The target was a lasso peptide biosynthesis chaperone of the PqqD family from Clostridium. The site addressed by the binder, an antibody Fv, consisted of short strands and adjoining loops in which acidic side chains lay beside a small hydrophobic patch.

Target sequence: MVSKLISLDSIVSQKEDVDVTELNKEKIMMDLDKGKYFMLNETGSAIWDTINEPKSVSEIIESIIKEYDIDRETCESTVLEYLEKLRHEEIVFIN

Starting Fv: VH: EVQLVESGGGLVQPGGSLRLSCAASGFIFSDGLMHWVRKAPGKGLEWVARINLGLGVPRYADSVKGRFTISADTSKNTAYLQMNSLRAEDTAVYYCSRQEFGKNGRMQYWGQGTLVTVSS VL: DIQMTQSPSSLSASVGDRVTITCRASQDIIDKLAWYQEKPGKAPKLLIYSADNLQSGVPSRFSGSRSGTDFTLTISSLQPEDFATYYCQQKYSVPYTFGQGTKVEIK

All structures and binding outcomes were predicted computationally, and none was measured. Binder residues are marked HC (heavy chain) or LC (light chain) and numbered sequentially along each chain, without an antibody numbering scheme; unmarked residues belong to the target. Each round was compared with its parent, the best design up to that point.

In the starting model, HC Arg50 formed salt bridges with Asp17 and Asp19, HC Arg59 with Asp19, and LC Lys32 with Asp33. HC Phe101 rested against Met30 and Leu32.

Round 1 combined HC Gly54→Gln in CDR-H2 with LC Tyr96→Lys in CDR-L3. The glycine had only grazed Tyr37, while the binder's tyrosine had lain against Asp17 and hydrogen-bonded to it. Here the swaps raised predicted binding, and both were kept. HC Gln54 reached Met30 and Tyr37, hydrogen-bonding to the latter, LC Lys96 formed a salt bridge with Asp17, and HC Arg59 gained a hydrogen bond to the Val18 backbone. Added contact and better charge pairing may both have helped.

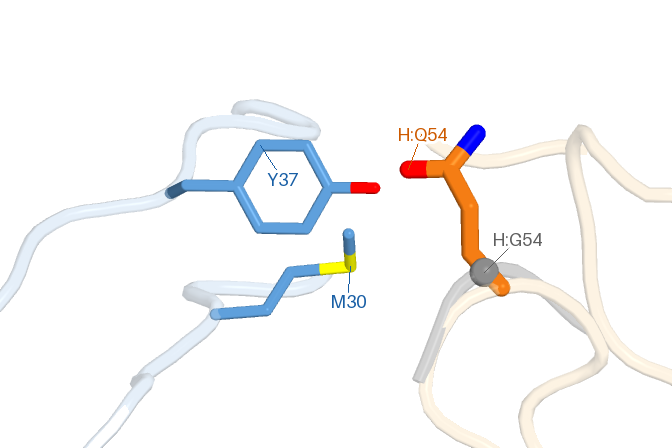
HC Gly54→Gln is shown with Met30 and Tyr37, with the old residue gray, the new one orange and target residues blue. Dashes in these pictures mark polar contacts in a single prediction; the text follows the consensus of the predictions, so the two can differ.

Round 2 paired HC Leu33→Thr in CDR-H1 with LC Lys96→Thr, replacing a residue that touched Leu32 and one that bridged to Asp17. This binder was expected to bind far less avidly than the parent. It could not be placed reliably on the target. Threonine is short and uncharged, so it may have supplied neither the hydrophobic contact nor the ion pair.

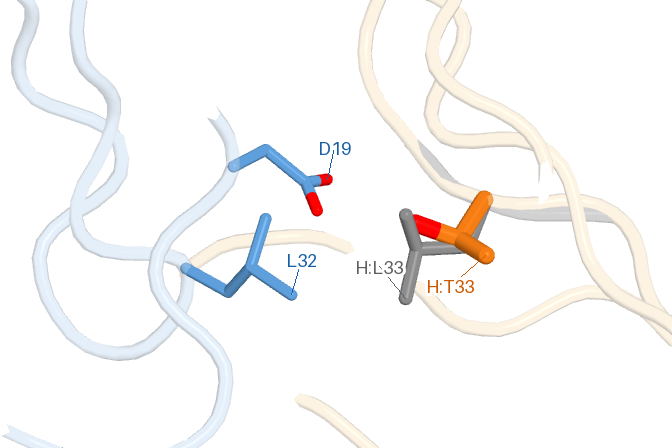
HC Leu33→Thr is overlaid on the parent's pose beside Asp19 and Leu32.

Round 3 introduced HC Val57→Ile in CDR-H2, HC Asn104→Gly in CDR-H3 and LC Ile30→Leu in CDR-L1. Only the valine had made a steady contact, with Asp19. The binder bearing these swaps outperformed the parent in the prediction and replaced it. HC Ile57 extended to Val20, and HC Gly104 made a main-chain hydrogen bond with Asp33, whereas LC Leu30 found no lasting partner. HC Gln54 and HC Leu55 lost some packing. Glycine's flexibility may have let the loop approach Asp33, although its contribution was not isolated.

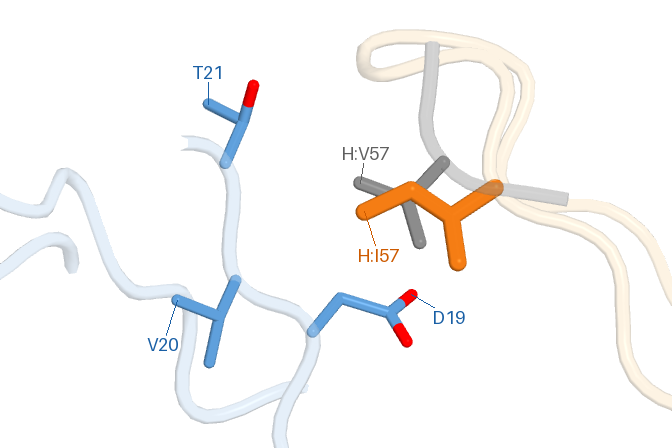
HC Val57→Ile is shown with Asp19, Val20 and Thr21.

Round 4 tested HC Gly102→Ala and HC Gly104→Leu, at glycines whose backbones had bonded to those of Leu32 and Asp33, respectively. Here the swaps sharply lowered predicted binding. No dependable pose emerged, and added side chains may have crowded a loop lying so close to the target.

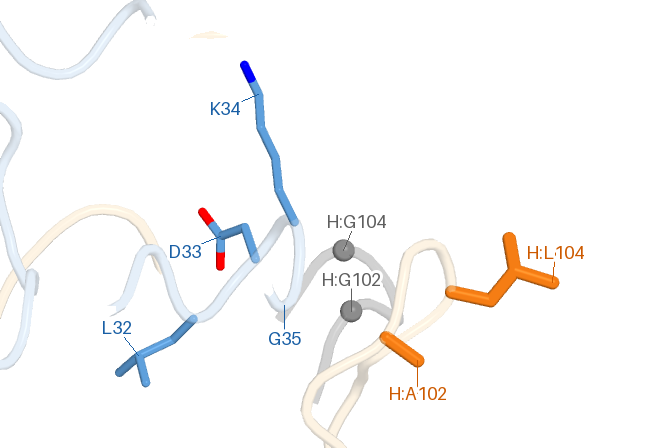
HC Gly102→Ala and HC Gly104→Leu are overlaid on the parent's pose beside Leu32 through Gly35.

Round 5 comprised HC Arg50→Tyr and HC Leu55→Phe in CDR-H2, with LC Tyr92→Val in CDR-L3. The arginine had paired with Asp17 and Asp19, the leucine had touched Asp19, and LC Tyr92 had lain against Glu16. The variant was expected to bind about as avidly as the parent, which was retained. Its pose differed, however: HC Tyr50 hydrogen-bonded to Asp71 and Thr74, HC Phe55 met Thr78, Glu81 and Tyr82, and LC Val92 made a backbone hydrogen bond with Arg72. The tie therefore did not show that the original site tolerated these swaps.

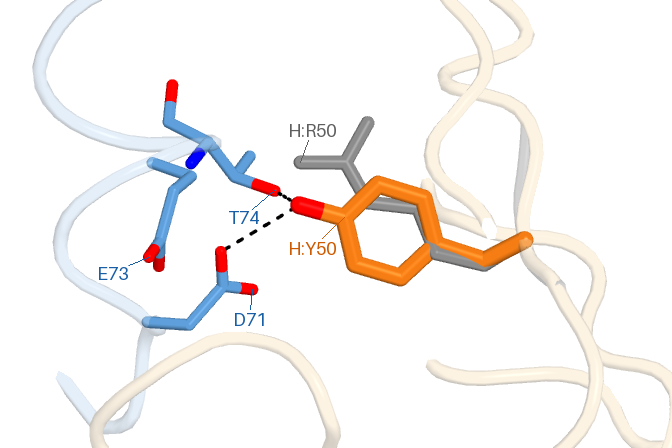
HC Arg50→Tyr is shown with Asp71, Glu73 and Thr74, with the parent overlaid on the variant's pose.

Round 6 brought HC Leu33→Arg, HC Asn52→Gln and HC Gly102→Val. The leucine and glycine had engaged Leu32, and the asparagine, in CDR-H2, had hydrogen-bonded to Asp19. The binder bearing them was predicted to underperform the parent by a wide margin. Its placement was too uncertain to assign contacts. A charge beside hydrophobic Leu32, a longer amide and a branched residue in CDR-H3 were all plausible liabilities.

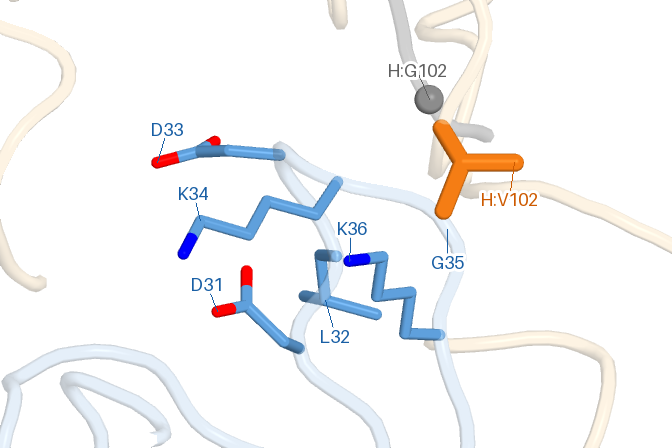
HC Gly102→Val is overlaid on the parent's pose beside Asp31 through Lys36.

Round 7 joined the reversion HC Gly104→Asn to LC Tyr92→Gly, at positions that had contacted the Asp33 backbone and Glu16, respectively. Here computed binding fell steeply. HC Asn104 held no steady contact, and LC Gly92 only brushed Glu16 and Asp17. Losing a backbone hydrogen bond together with aromatic packing probably accounted for the decline.

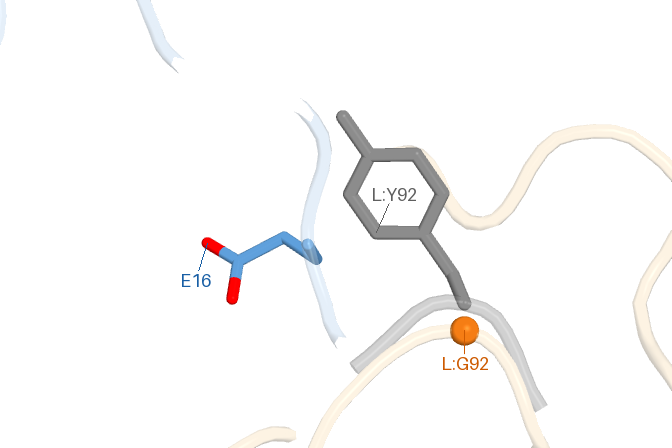
LC Tyr92→Gly is shown with Glu16.

Round 8 made the swaps HC Leu33→Tyr, HC Gly102→Asn and HC Gly105→Lys. The first two positions had contacted Leu32, and the third had skimmed Asp33. This binder was expected to bind much less avidly than the parent. It adopted no well-defined pose, possibly because three larger residues could not all fit around the same target loop.

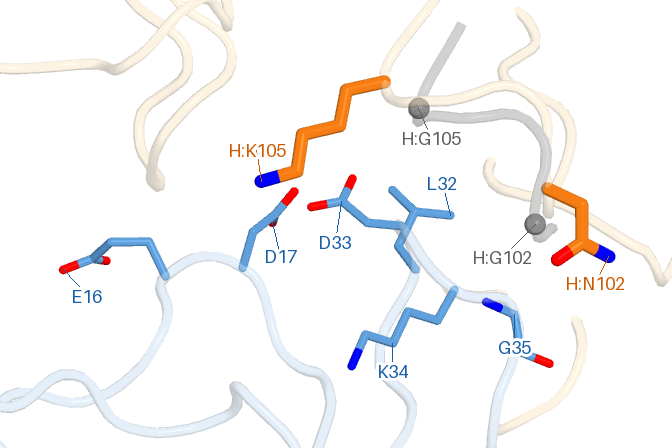
HC Gly102→Asn and HC Gly105→Lys are shown with Glu16, Asp17 and Leu32 through Gly35.

Round 9 combined HC Gly102→Asp with LC Ser93→Ala in CDR-L3. The glycine had bonded to the Leu32 backbone, and the serine had touched Glu16. The binder bearing this pair outperformed the parent in the model and was carried forward. HC Asp102 gave up the backbone bond and only grazed Asp33, while LC Ala93 stayed against Glu16. Elsewhere, HC Phe101 gained contact with Gly35 and LC Val94 with Asp17. The aspartate's own contacts did not explain the gain, which may have come from this neighboring packing. Glycine was evidently not essential at HC position 102.

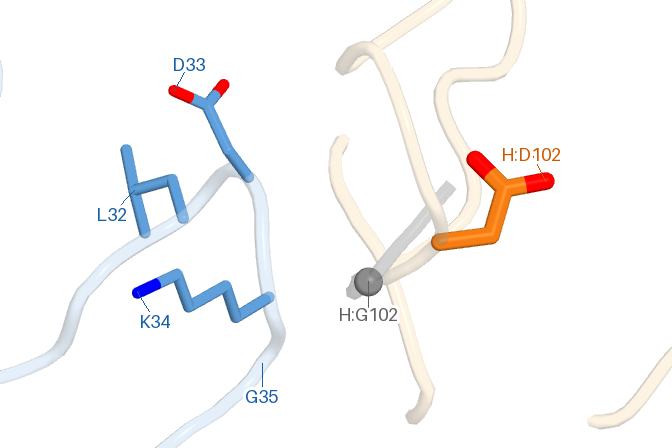
HC Gly102→Asp is shown with Leu32 through Gly35.

Round 10 introduced HC Gln54→Trp, HC Leu55→Arg and LC Lys96→Thr. The glutamine had hydrogen-bonded to Tyr37, the leucine had lain against Asp19, Met30 and Tyr37, and the lysine had paired with Asp17. Here the swaps greatly reduced predicted binding. No trustworthy complex was obtained. As in round 2, removing the lysine's charge may have mattered, as may the bulk and charge placed near Met30.

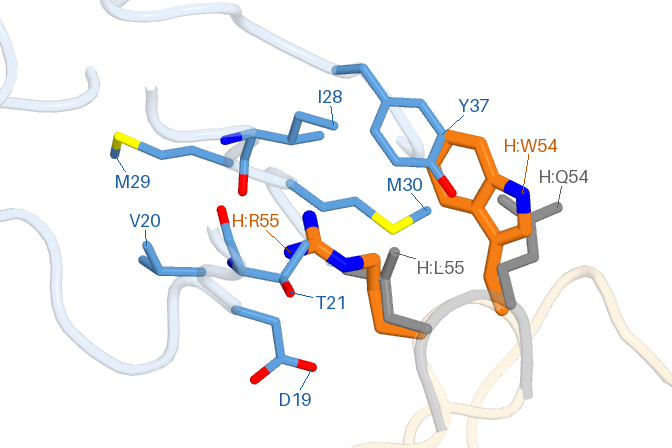
HC Leu55→Arg and HC Gln54→Trp are overlaid on the parent's pose near Asp19, Ile28, Met30 and Tyr37.

Round 11 tested HC Gln54→Leu and LC Lys96→Arg, again changing the partners of Tyr37 and Asp17. The variant was expected to bind far less avidly than the parent. HC Leu54 touched Met30 but could not hydrogen-bond to Tyr37, while LC Arg96 preserved the salt bridge. This suggested that the glutamine's hydrogen bond was valuable, although a poorer fit of the larger arginine could not be excluded.

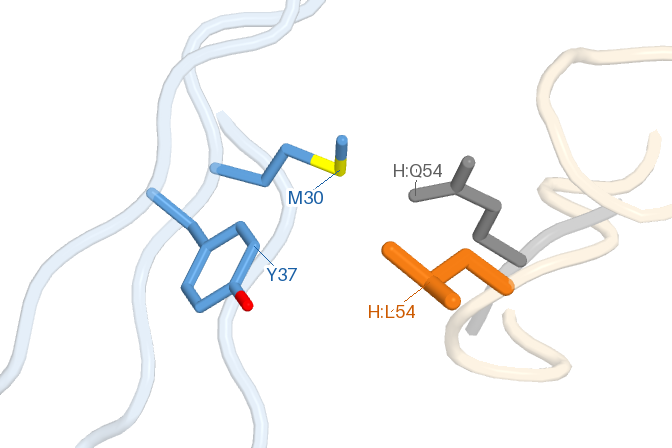
HC Gln54→Leu is shown with Met30 and Tyr37.

Round 12 paired HC Leu33→Ile with LC Leu30→Phe. The former leucine had rested on Leu32, and the latter had just reached Phe93. The binder bearing these swaps performed much like the parent in the prediction and was not adopted. HC Ile33 kept the Leu32 contact, consistent with an aliphatic side chain sufficing there. LC Phe30 and LC Tyr92 both met Phe93, and HC Gln54 touched Met30, but the extra packing brought no evident benefit.

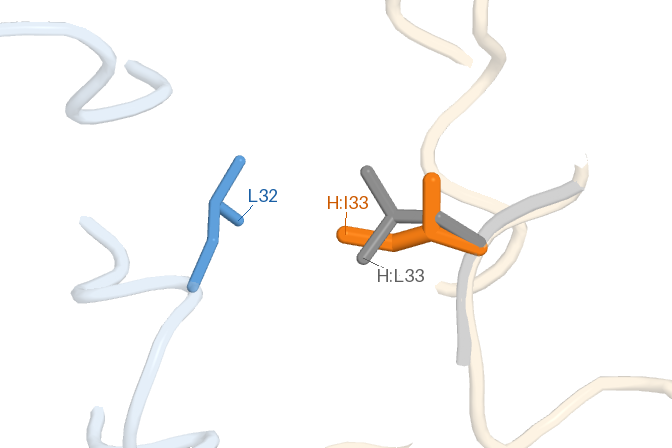
HC Leu33→Ile is shown with Leu32.

Round 13 comprised HC Asn52→Gly, HC Gly104→Arg and LC Tyr92→His. In the parent, these positions had hydrogen-bonded to Asp19, lightly touched Asp33 and lain against Glu16, respectively. Here predicted binding dropped sharply. HC Gly52 and HC Arg104 made only marginal contact with their aspartates, and LC His92 lay against Phe93 instead of Glu16. Despite some new packing elsewhere, HC Gln54 lost its hydrogen bond, HC Arg59 its salt bridge and LC Val94 its contact with Asp17. A weakened polar network in CDR-H2 was a likely cause.

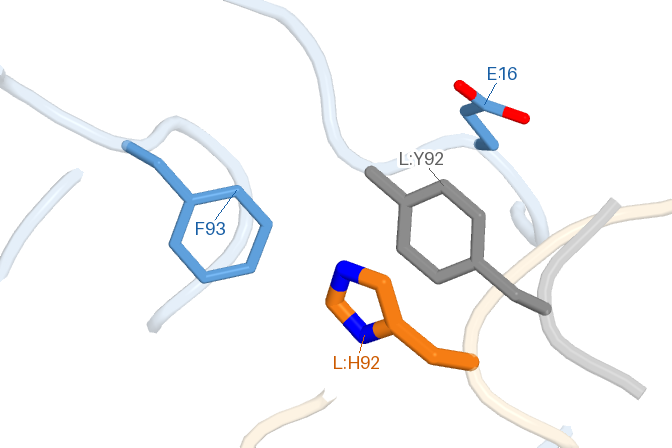
LC Tyr92→His is shown with Glu16 and Phe93.

Round 14 applied HC Gly104→Arg and HC Gly105→Lys to two glycines that had skimmed Asp33. This binder was expected to bind much less avidly than the parent. The model gave no settled pose. Although positive charges might seem suited to a nearby aspartate, the loop may have depended more on small, flexible residues.

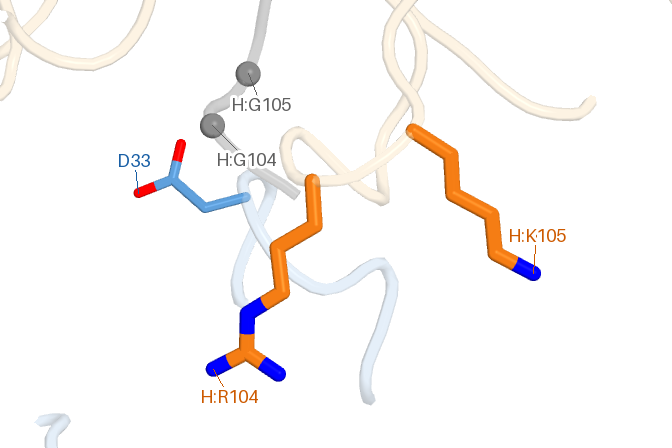
HC Gly104→Arg and HC Gly105→Lys are overlaid on the parent's pose beside Asp33.

Round 15 combined the reversion HC Asp102→Gly with HC Lys103→Gly and, in CDR-L3, LC Lys91→Ser. Both HC residues had only brushed Asp33, and the LC lysine had lacked a steady contact. The binder bearing these swaps was predicted to outperform the parent, and all three were kept. HC Gly102 regained its main-chain hydrogen bond with Leu32 and HC Gly103 formed one with Asp33, while HC Phe101 lost contact with Gly35. LC Ser91 had no stable target partner. A glycine-rich loop probably followed the target backbone more closely, though an indirect effect of the serine remained possible.

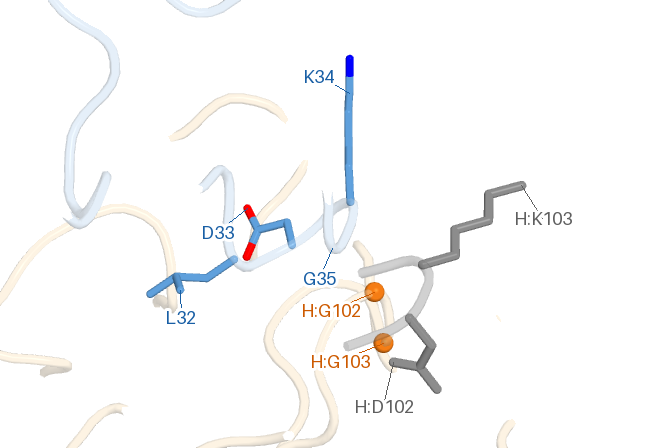
HC Asp102→Gly and HC Lys103→Gly are shown with Leu32 through Gly35.

The round 15 design was the best overall, with a confidently modelled interface and far better predicted binding than the start. It differed from the start by HC Gln54, Ile57, Gly103 and Gly104, and by LC Leu30, Ser91, Ala93 and Lys96.

Final Fv: VH: EVQLVESGGGLVQPGGSLRLSCAASGFIFSDGLMHWVRKAPGKGLEWVARINLQLGIPRYADSVKGRFTISADTSKNTAYLQMNSLRAEDTAVYYCSRQEFGGGGRMQYWGQGTLVTVSS VL: DIQMTQSPSSLSASVGDRVTITCRASQDILDKLAWYQEKPGKAPKLLIYSADNLQSGVPSRFSGSRSGTDFTLTISSLQPEDFATYYCQQSYAVPKTFGQGTKVEIK

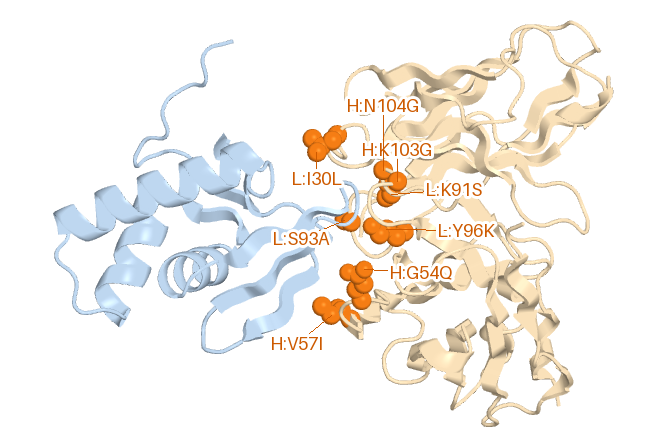
The final complex is shown with the target pale blue, the binder pale orange and side chains that differ from the start as orange spheres.

Overall, the predictions favored positive charges facing the target's aspartates: HC Arg50, HC Arg59 and LC Lys96 around Asp17 and Asp19, and LC Lys32 at Asp33. They also favored hydrogen-bonding amides, HC Asn52 for Asp19 and HC Gln54 for Tyr37. Aliphatic or aromatic side chains supplied the packing, with HC Leu33 and HC Phe101 on the patch formed by Met30 and Leu32, HC Leu55 and HC Ile57 beside Asp19, LC positions 92 to 94 along Glu16 and Asp17, and LC Leu30 on Phe93. Glycines at HC positions 102 to 104 suited backbone pairing with Leu32 and Asp33. Since every round changed several residues, individual effects remained inferences, but the predictions argued against enlarging HC positions 104 and 105, placing polar or bulky residues at HC position 33, removing the CDR-H2 amides, or giving up the lysine at LC position 96.